Researcher: The target is the DUF4754 family protein from Escherichia coli.

Target sequence: MNNHYKQLVNLLLERHSFSLAKTNGENKTAADNSLILGLSGLQRAAFCADDSEALTEINELISQMDIDGYIQPYNLAVV

Starting nanobody: EVQLVESGGGLVQAGESLRLSCAASGSTSEIYVMGWYRQPPGKQREGVAAINIDGTIRYAESVKGRFAISKANAKNTVYLQMNSLRPEDTAVYYCKVNANFGFYWGQGTQVTVSS

The predicted pose of the binder on its target:
């Protein structure tokens, strides 16, 4: 998966983290659903671009969130 | 474009086993992940197990060692073998698939484990 997708995933994770912090976790279900919707948007973008590698990886991220309740942010180097 | 039908739920005693089935139909070539979720009485829905197109499997910590997910690709069917059932496993169990354009859910099947 290219770095553009990874940057977008990290932005979604940051938004999710801010949303939870703002309500001290009281909005967990809504925040988790919003994250999944954001990831499904990236899924659609990858499909439209015929990017099967990104589709597979984004689907795995959705599964990680659904099962583990956590996604490890990508470590992207700043140049 | 994907339709899911769960079966295999029921009432069992603690320590017994059940096997759930979920048959997928429609645009099944678009399926990347198949999984099982459950909603216990009065609780929010939680993930139980998932299997990816590449065969990678994930389990919730609470079911590791007791439940086994498997897939019959020729039948587009996912199974959940539930062993050593406990009263806390009581829930409506849902099949979910991740496909190209979103998620599809089954109607749910009730599993009740009495002590």
């Amino acid at each position: 998966m290219n770095n553009h997708y990874k940057q977008l995933v990290n932005l979604l994770l940051e938004r999710h983290s801010f949303s939870l912090a703002k309500t001290n976790g009281e909005n967990k279900t809504a925040a988790d659903n919003s994250l999944i919707l954001g990831l499904s948007g990236l899924q659609r973008a990858a499909f439209c671009a015929d990017d099967s590698e990104a589709l597979t990886e984004i689907n795995e991220l959705i599964s990680q969130m659904d099962i583990d309740g956590y996604i490890q942010p990508y470590n992207l180097a700043v140049v | 474009e994907v339709q899911l039908v769960e079966s295999g739920g029921g009432l069992v005693q603690a320590g017994e086993s059940l096997r759930l089935s979920c048959a997928a139909s429609g645009s099944t070539s678009e399926i990347y992940v198949m999984g099982w979720y459950r909603q216990p009485p009065g609780k929010q829905r939680e993930g139980v197990a998932a299997i990816n197109i590449d065969g990678t499997i994930r389990y919730a910590e609470s079911v590791k060692g007791r439940f086994a997910i498997s897939k019959a690709n020729a039948k587009n069917t996912v199974y959940l073998q539930m062993n050593s059932l406990r009263p806390e496993d009581t829930a409506v169990y849902y099949c979910k698939v991740n496909a190209n354009f979103g998620f599809y859910w089954g109607q749910g099947t009730q599993v009740t484990v009495s002590s």

Modeller: Every structure and effect on binding here is computed by a prediction model, not measured.

Researcher: Describe the effect on predicted affinity of changing the binder's valine 33 to isoleucine, numbering sequentially along each chain.

Modeller: Predicted affinity rises. In the CDR1 loop, Val33 rests against the target's Asn59. Ile33 also reaches target Ile62, so its extra carbon probably extends the hydrophobic contact. This candidate becomes the parent sequence.

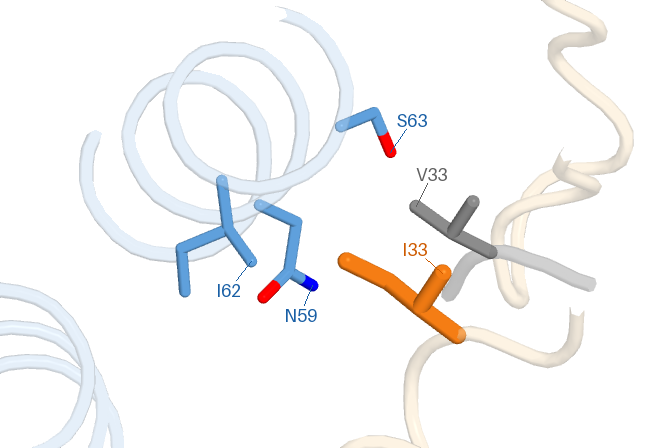
Valine 33 to isoleucine, with the old side chain gray, the new one orange, and target Asn59, Ile62 and Ser63 blue. In every panel, a dashed line is a polar contact in that particular model; the discussion ignores those that don't recur across predictions.

Researcher: Suppose we change isoleucine 33 to histidine and arginine 58 to methionine. Is that an upgrade?

Modeller: No, a large predicted downgrade, with no reliable binding pose. In the parent sequence, CDR2's Arg58 lies against target Gln64 and Ile67 and forms a salt bridge with Asp68. Losing that, Ile33's packing, or both could be responsible.

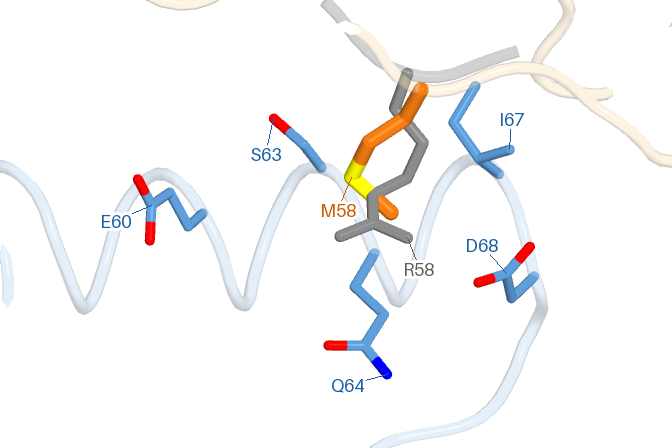
Arginine 58 to methionine, near target Gln64, Ile67 and Asp68.

Researcher: How does asparagine 52 to serine, with arginine 58 to methionine, affect affinity?

Modeller: It is predicted to lower it sharply, leaving the binder's placement uncertain. CDR2's Asn52 hydrogen-bonds to target Ser63, which a shorter serine might miss, but the Arg58 salt bridge goes too.

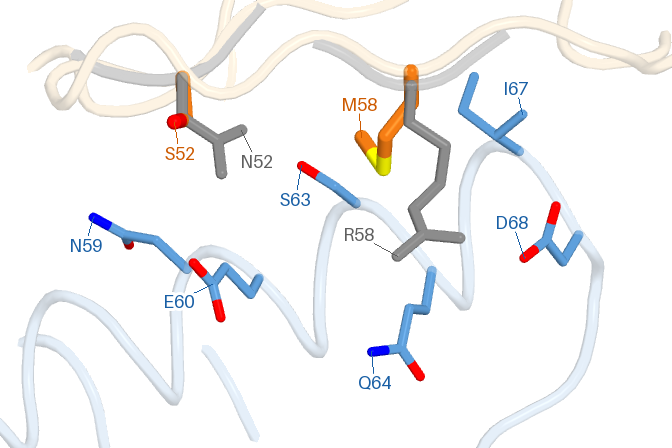
Asparagine 52 to serine and arginine 58 to methionine, overlaid on the parent's pose near target Ser63 and Asp68.

Researcher: Briefly: isoleucine 33 to proline plus aspartate 54 to serine, and binding?

Modeller: Predicted binding suffers badly, and no convincing complex emerges. Serine should ease repulsion between CDR2's Asp54 and target Glu60, so I suspect proline distorts CDR1, though the changes aren't separated.

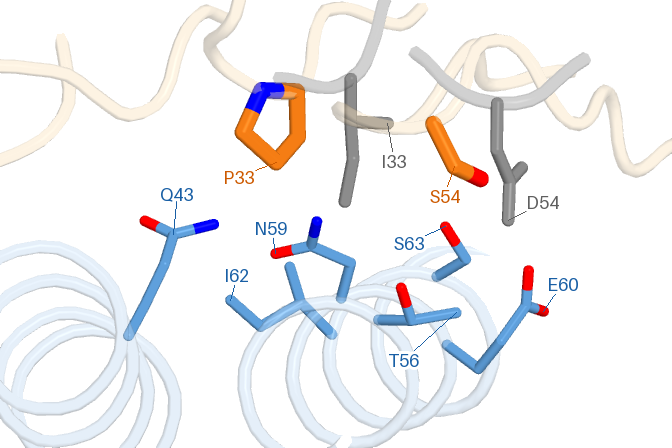
Isoleucine 33 to proline and aspartate 54 to serine, near target Asn59, Glu60 and Ile62.

Researcher: Is arginine 58 to methionine alone likely to hurt?

Modeller: Yes, severely in the prediction, again without a dependable pose. Methionine is long and flexible but cannot pair with target Asp68, and may be too nonpolar for that acidic neighbourhood. It could account for both earlier losses that include it.

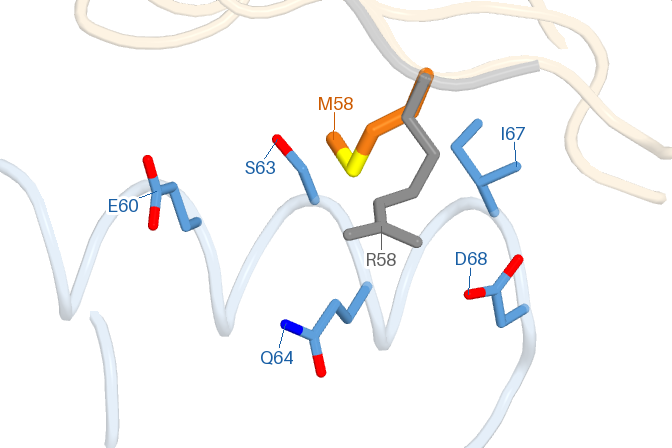
Arginine 58 to methionine, overlaid on the parent's pose near target Gln64, Ile67 and Asp68.

Researcher: With phenylalanine 101 to leucine, does the binder hold on any differently?

Modeller: Not really; predicted binding is about the same. In CDR3, Phe101 only grazes target Arg44, and leucine makes no lasting contact, so little seems at stake. Phe101 stays.

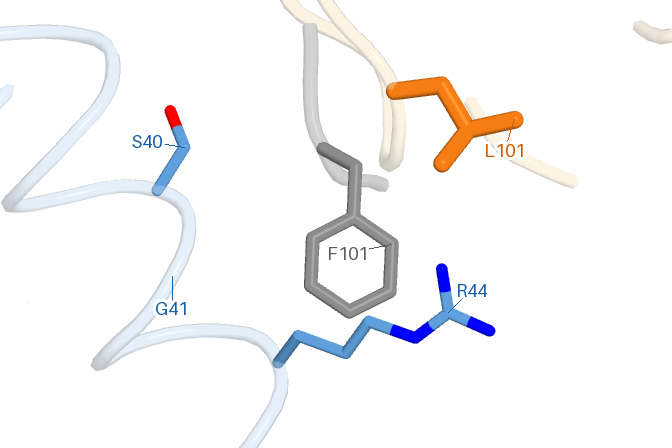
Phenylalanine 101 to leucine, near target Ser40, Gly41 and Arg44.

Researcher: Describe the effect of asparagine 52 to glycine.

Modeller: Predicted affinity falls. Glycine has no side chain to hydrogen-bond with target Ser63 and finds no replacement contact, which plausibly explains the drop.

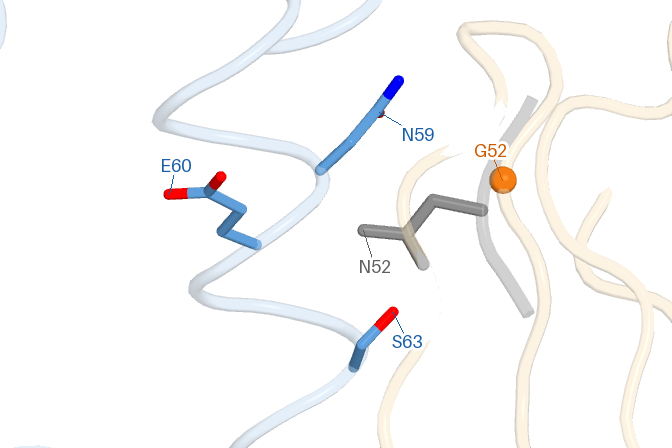
Asparagine 52 to glycine, near target Asn59, Glu60 and Ser63.

Researcher: Would tyrosine 32 to valine with lysine 96 to tyrosine be an upgrade?

Modeller: No, a steep computed downgrade, with the pose unresolved. CDR1's Tyr32 lies against target Gln43 and Phe47, while CDR3's Lys96 forms a salt bridge with target Asp66. The ring and the charge go together, so either may matter.

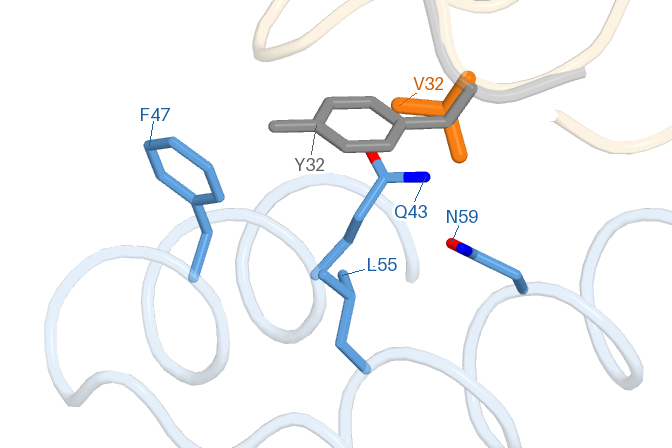
Tyrosine 32 to valine, near target Gln43 and Phe47.

Researcher: How do glutamate 30 to asparagine and phenylalanine 101 to proline affect affinity?

Modeller: They are predicted to raise it. Position 30, in CDR1, makes no consistent contact either way. Pro101 brushes target Leu37 instead of Arg44, and binder Asn100 gains a hydrogen bond to target Gln43. Loop shape or the removed charge might explain the gain. Both changes enter the parent sequence.

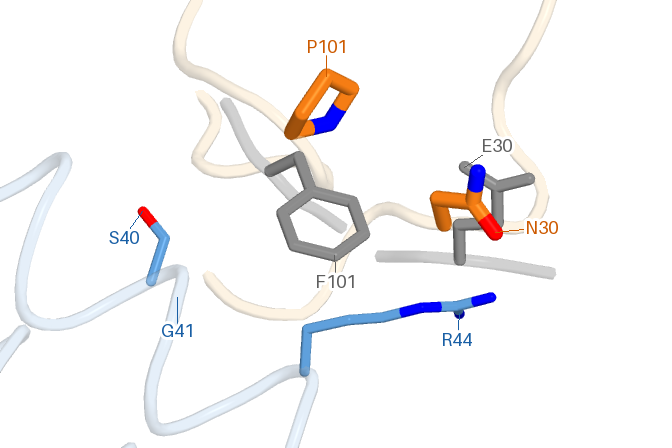
Glutamate 30 to asparagine and phenylalanine 101 to proline, with target Ser40, Gly41 and Arg44.

Researcher: Briefly: glycine 102 to aspartate, and binding?

Modeller: It greatly impairs modelled binding. CDR3's Gly102 just skims target Leu37. Aspartate forms a salt bridge with target Arg44, but the pose shifts, and binder Tyr32 and Ile33 lose their packing against target Ile62. The new bridge apparently cannot repay that cost.

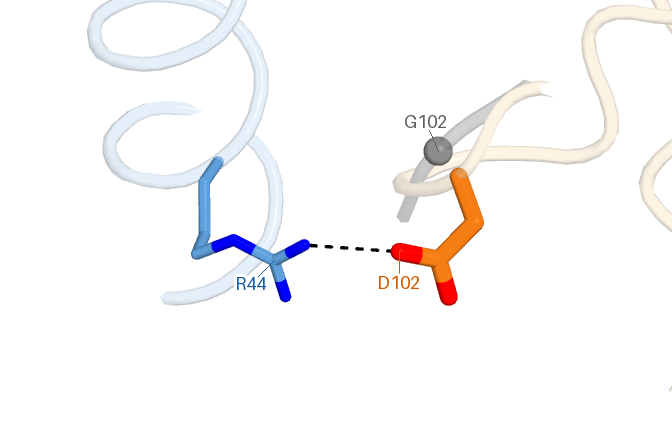
Glycine 102 to aspartate near target Arg44, with the old binder overlaid on the new pose.

Researcher: Are tyrosine 32 to histidine and asparagine 52 to arginine likely to hurt?

Modeller: Yes, the predicted loss is large, with no trustworthy pose. Tyr32 now sits against target Gln43, Asn59 and Ile62, while Asn52 lightly meets target Asn59, Glu60 and Ser63. Histidine may pack less well, or arginine may crowd the interface.

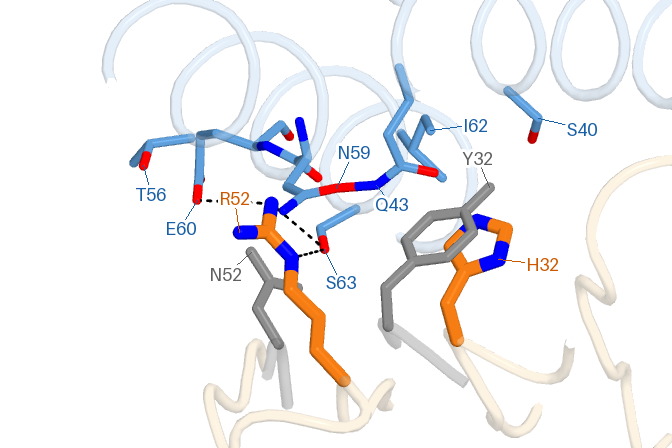
Tyrosine 32 to histidine and asparagine 52 to arginine, near target Gln43, Asn59, Glu60 and Ile62.

Researcher: With isoleucine 33 to valine and phenylalanine 103 to leucine, does the binder hold on differently?

Modeller: Yes, its predicted hold is far weaker. Val33 loses target Ile62 and only grazes Ser63. In CDR3, Leu103 keeps target Ile36 and Leu37 but loses target Asn33. Both side chains shrink, and hydrogen bonds gained elsewhere apparently don't compensate.

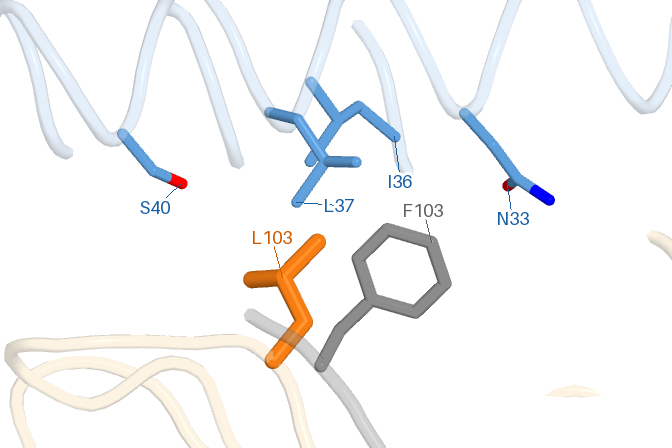
Phenylalanine 103 to leucine, near target Asn33, Ile36 and Leu37.

Researcher: Describe the effect of asparagine 100 to aspartate with proline 101 to phenylalanine.

Modeller: Predicted affinity rises. Position 100 trades its hydrogen bond with target Gln43 for a salt bridge with target Arg44, and the restored Phe101 leans on that same arginine. A negative charge and an aromatic ring both suit arginine, so neither earns sole credit. Both join the parent sequence.

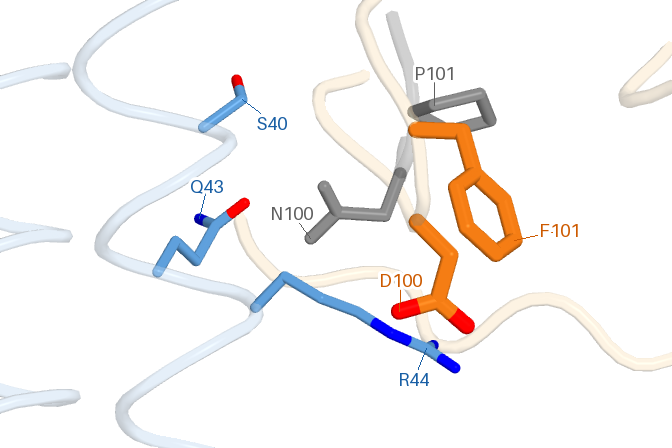
Asparagine 100 to aspartate and proline 101 to phenylalanine, near target Gln43 and Arg44.

Researcher: Suppose we change glycine 102 to aspartate in this parent sequence. Is that an upgrade?

Modeller: Yes, a predicted upgrade, and it is carried forward. Gly102 brushes target Leu37 and Ser40, whereas Asp102 has no stable partner, so its own contacts don't explain the gain. However, binder Phe101 adds packing against target Gln43 and Phe47. With Asp100 and Phe101 replacing Asn100 and Pro101, the loop perhaps accommodates this previously harmful change differently.

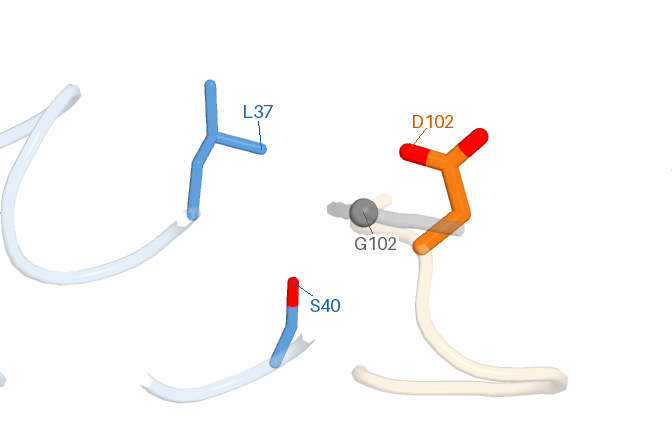
Glycine 102 to aspartate, near target Leu37 and Ser40.

Researcher: How do asparagine 98 to leucine and aspartate 100 to serine affect affinity?

Modeller: They are expected to lower it greatly. In CDR3, leucine cannot reproduce Asn98's hydrogen bond to target Gln43, and serine loses Asp100's now faint contact with target Arg44. Either the lost bond or the lost charge could matter.

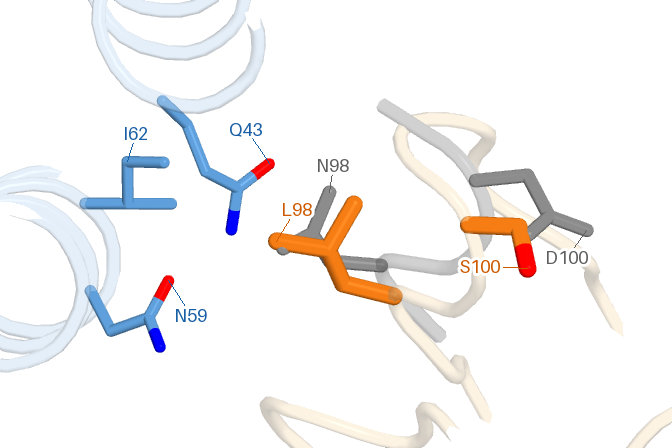
Asparagine 98 to leucine and aspartate 100 to serine, with target Gln43, Asn59 and Ile62.

Researcher: Briefly: phenylalanine 103 to lysine, and binding?

Modeller: Predicted binding is severely impaired, with no clear docking position. Phe103 nestles among target Ile36, Leu37, Ser40 and Ile62, a mostly hydrophobic patch that probably cannot accommodate a charge.

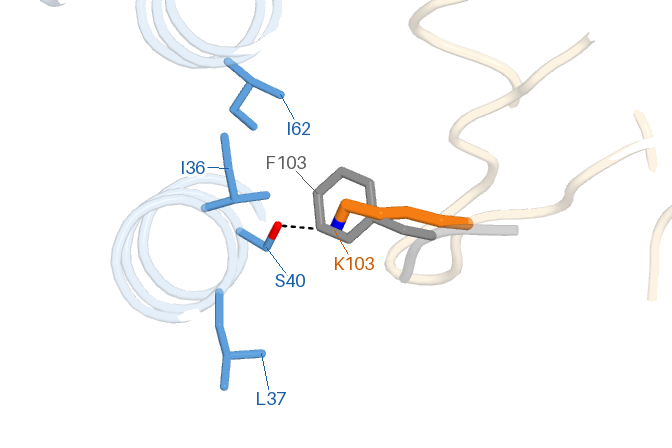
Phenylalanine 103 to lysine, near target Ile36, Leu37, Ser40 and Ile62.

Researcher: Is arginine 58 to tyrosine likely to hurt?

Modeller: No, the modelled interaction stays about the same. Tyrosine loses the salt bridge to target Asp68 but still lies against Ser63, Gln64 and Ile67. The charge therefore seems dispensable here. A broad side chain with a polar tip may supply what methionine lacks, although the parent sequences differ. Arg58 stays.

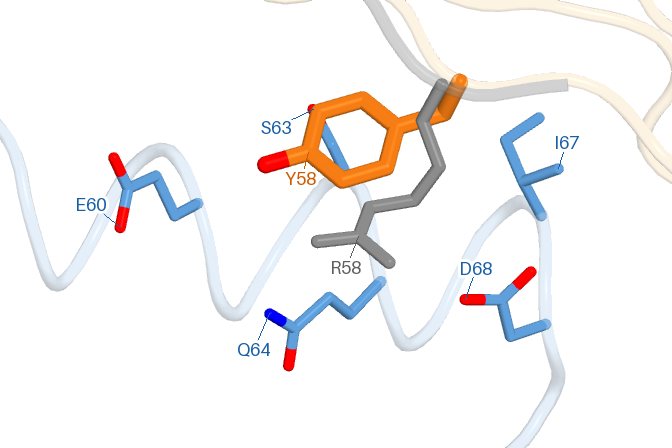
Arginine 58 to tyrosine, near target Ser63, Gln64, Ile67 and Asp68.

Researcher: With phenylalanine 101 to asparagine and phenylalanine 103 to leucine, does the binder hold on differently?

Modeller: Yes, it is predicted to lose much of its hold. Asn101 exchanges packing against target Gln43, Arg44 and Phe47 for glancing contacts. Leu103 keeps target Ile36 and gains Asn33, but loses Leu37, Ser40 and Ile62. Removing both rings probably leaves too little packing surface.

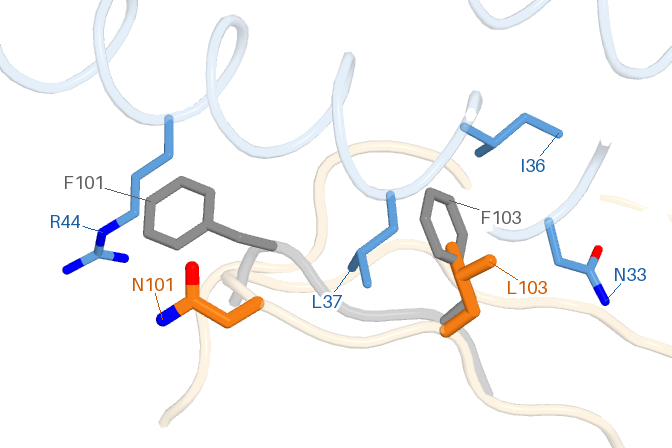
Phenylalanine 101 to asparagine and phenylalanine 103 to leucine near target Ile36, Leu37 and Arg44, with the old binder overlaid on the new pose.

Researcher: Describe the effect of phenylalanine 101 to aspartate.

Modeller: Predicted affinity falls sharply. Aspartate gives up the ring's packing and merely skims target Leu37 and Ser40, without bridging to Arg44. Binder Asn98 and Phe103 also lose contacts. Since earlier parent sequences tolerate leucine or proline here, the position may favor nonpolar residues, or matter more now that its ring is engaged.

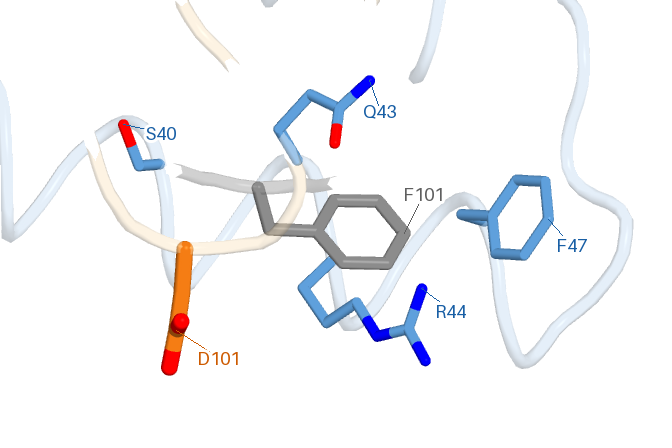
Phenylalanine 101 to aspartate, near target Gln43, Arg44 and Phe47.

Researcher: Which candidate is best overall?

Modeller: The one combining glutamate 30 to asparagine, valine 33 to isoleucine, asparagine 100 to aspartate and glycine 102 to aspartate. Its predicted binding is far better than the start's, and its interface is confidently modelled.

Final sequence: EVQLVESGGGLVQAGESLRLSCAASGSTSNIYIMGWYRQPPGKQREGVAAINIDGTIRYAESVKGRFAISKANAKNTVYLQMNSLRPEDTAVYYCKVNADFDFYWGQGTQVTVSS

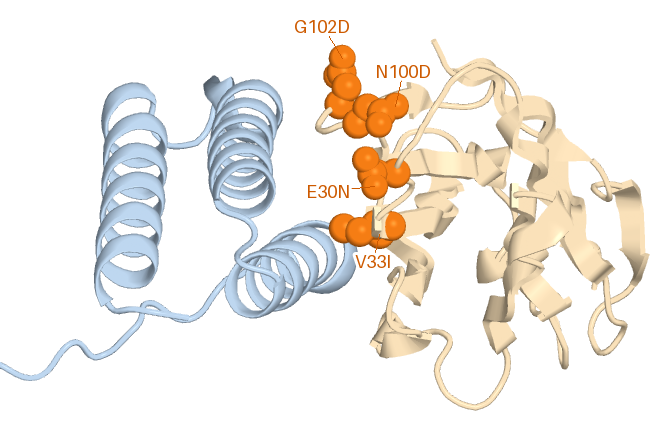
The final complex, with the target pale blue, the binder pale orange, and side chains differing from the start as orange spheres.

Researcher: What does this target want from a binder?

Modeller: The predictions favor substantial nonpolar packing: Phe103 on the target's Ile36, Leu37 and Ile62, Ile33 reaching target Ile62, Phe101 against target Arg44 and Phe47, and Tyr32 against target Gln43, Leu55 and Asn59.

Around these, they favor polar partners: Asn52 for target Ser63, Asn98 for target Gln43, and Lys96 and framework Tyr37 for target Asp66, though of these only Asn52 is changed alone. Binder position 58 suits a large side chain with a polar end, either arginine or tyrosine. Aspartate at 102 helps only in the loop carrying Asp100 and Phe101.

They argue against giving the binder methionine at 58, glycine at 52, aspartate at 101 or lysine at 103, and against shrinking several packing residues together or gaining a salt bridge at the expense of the existing fit.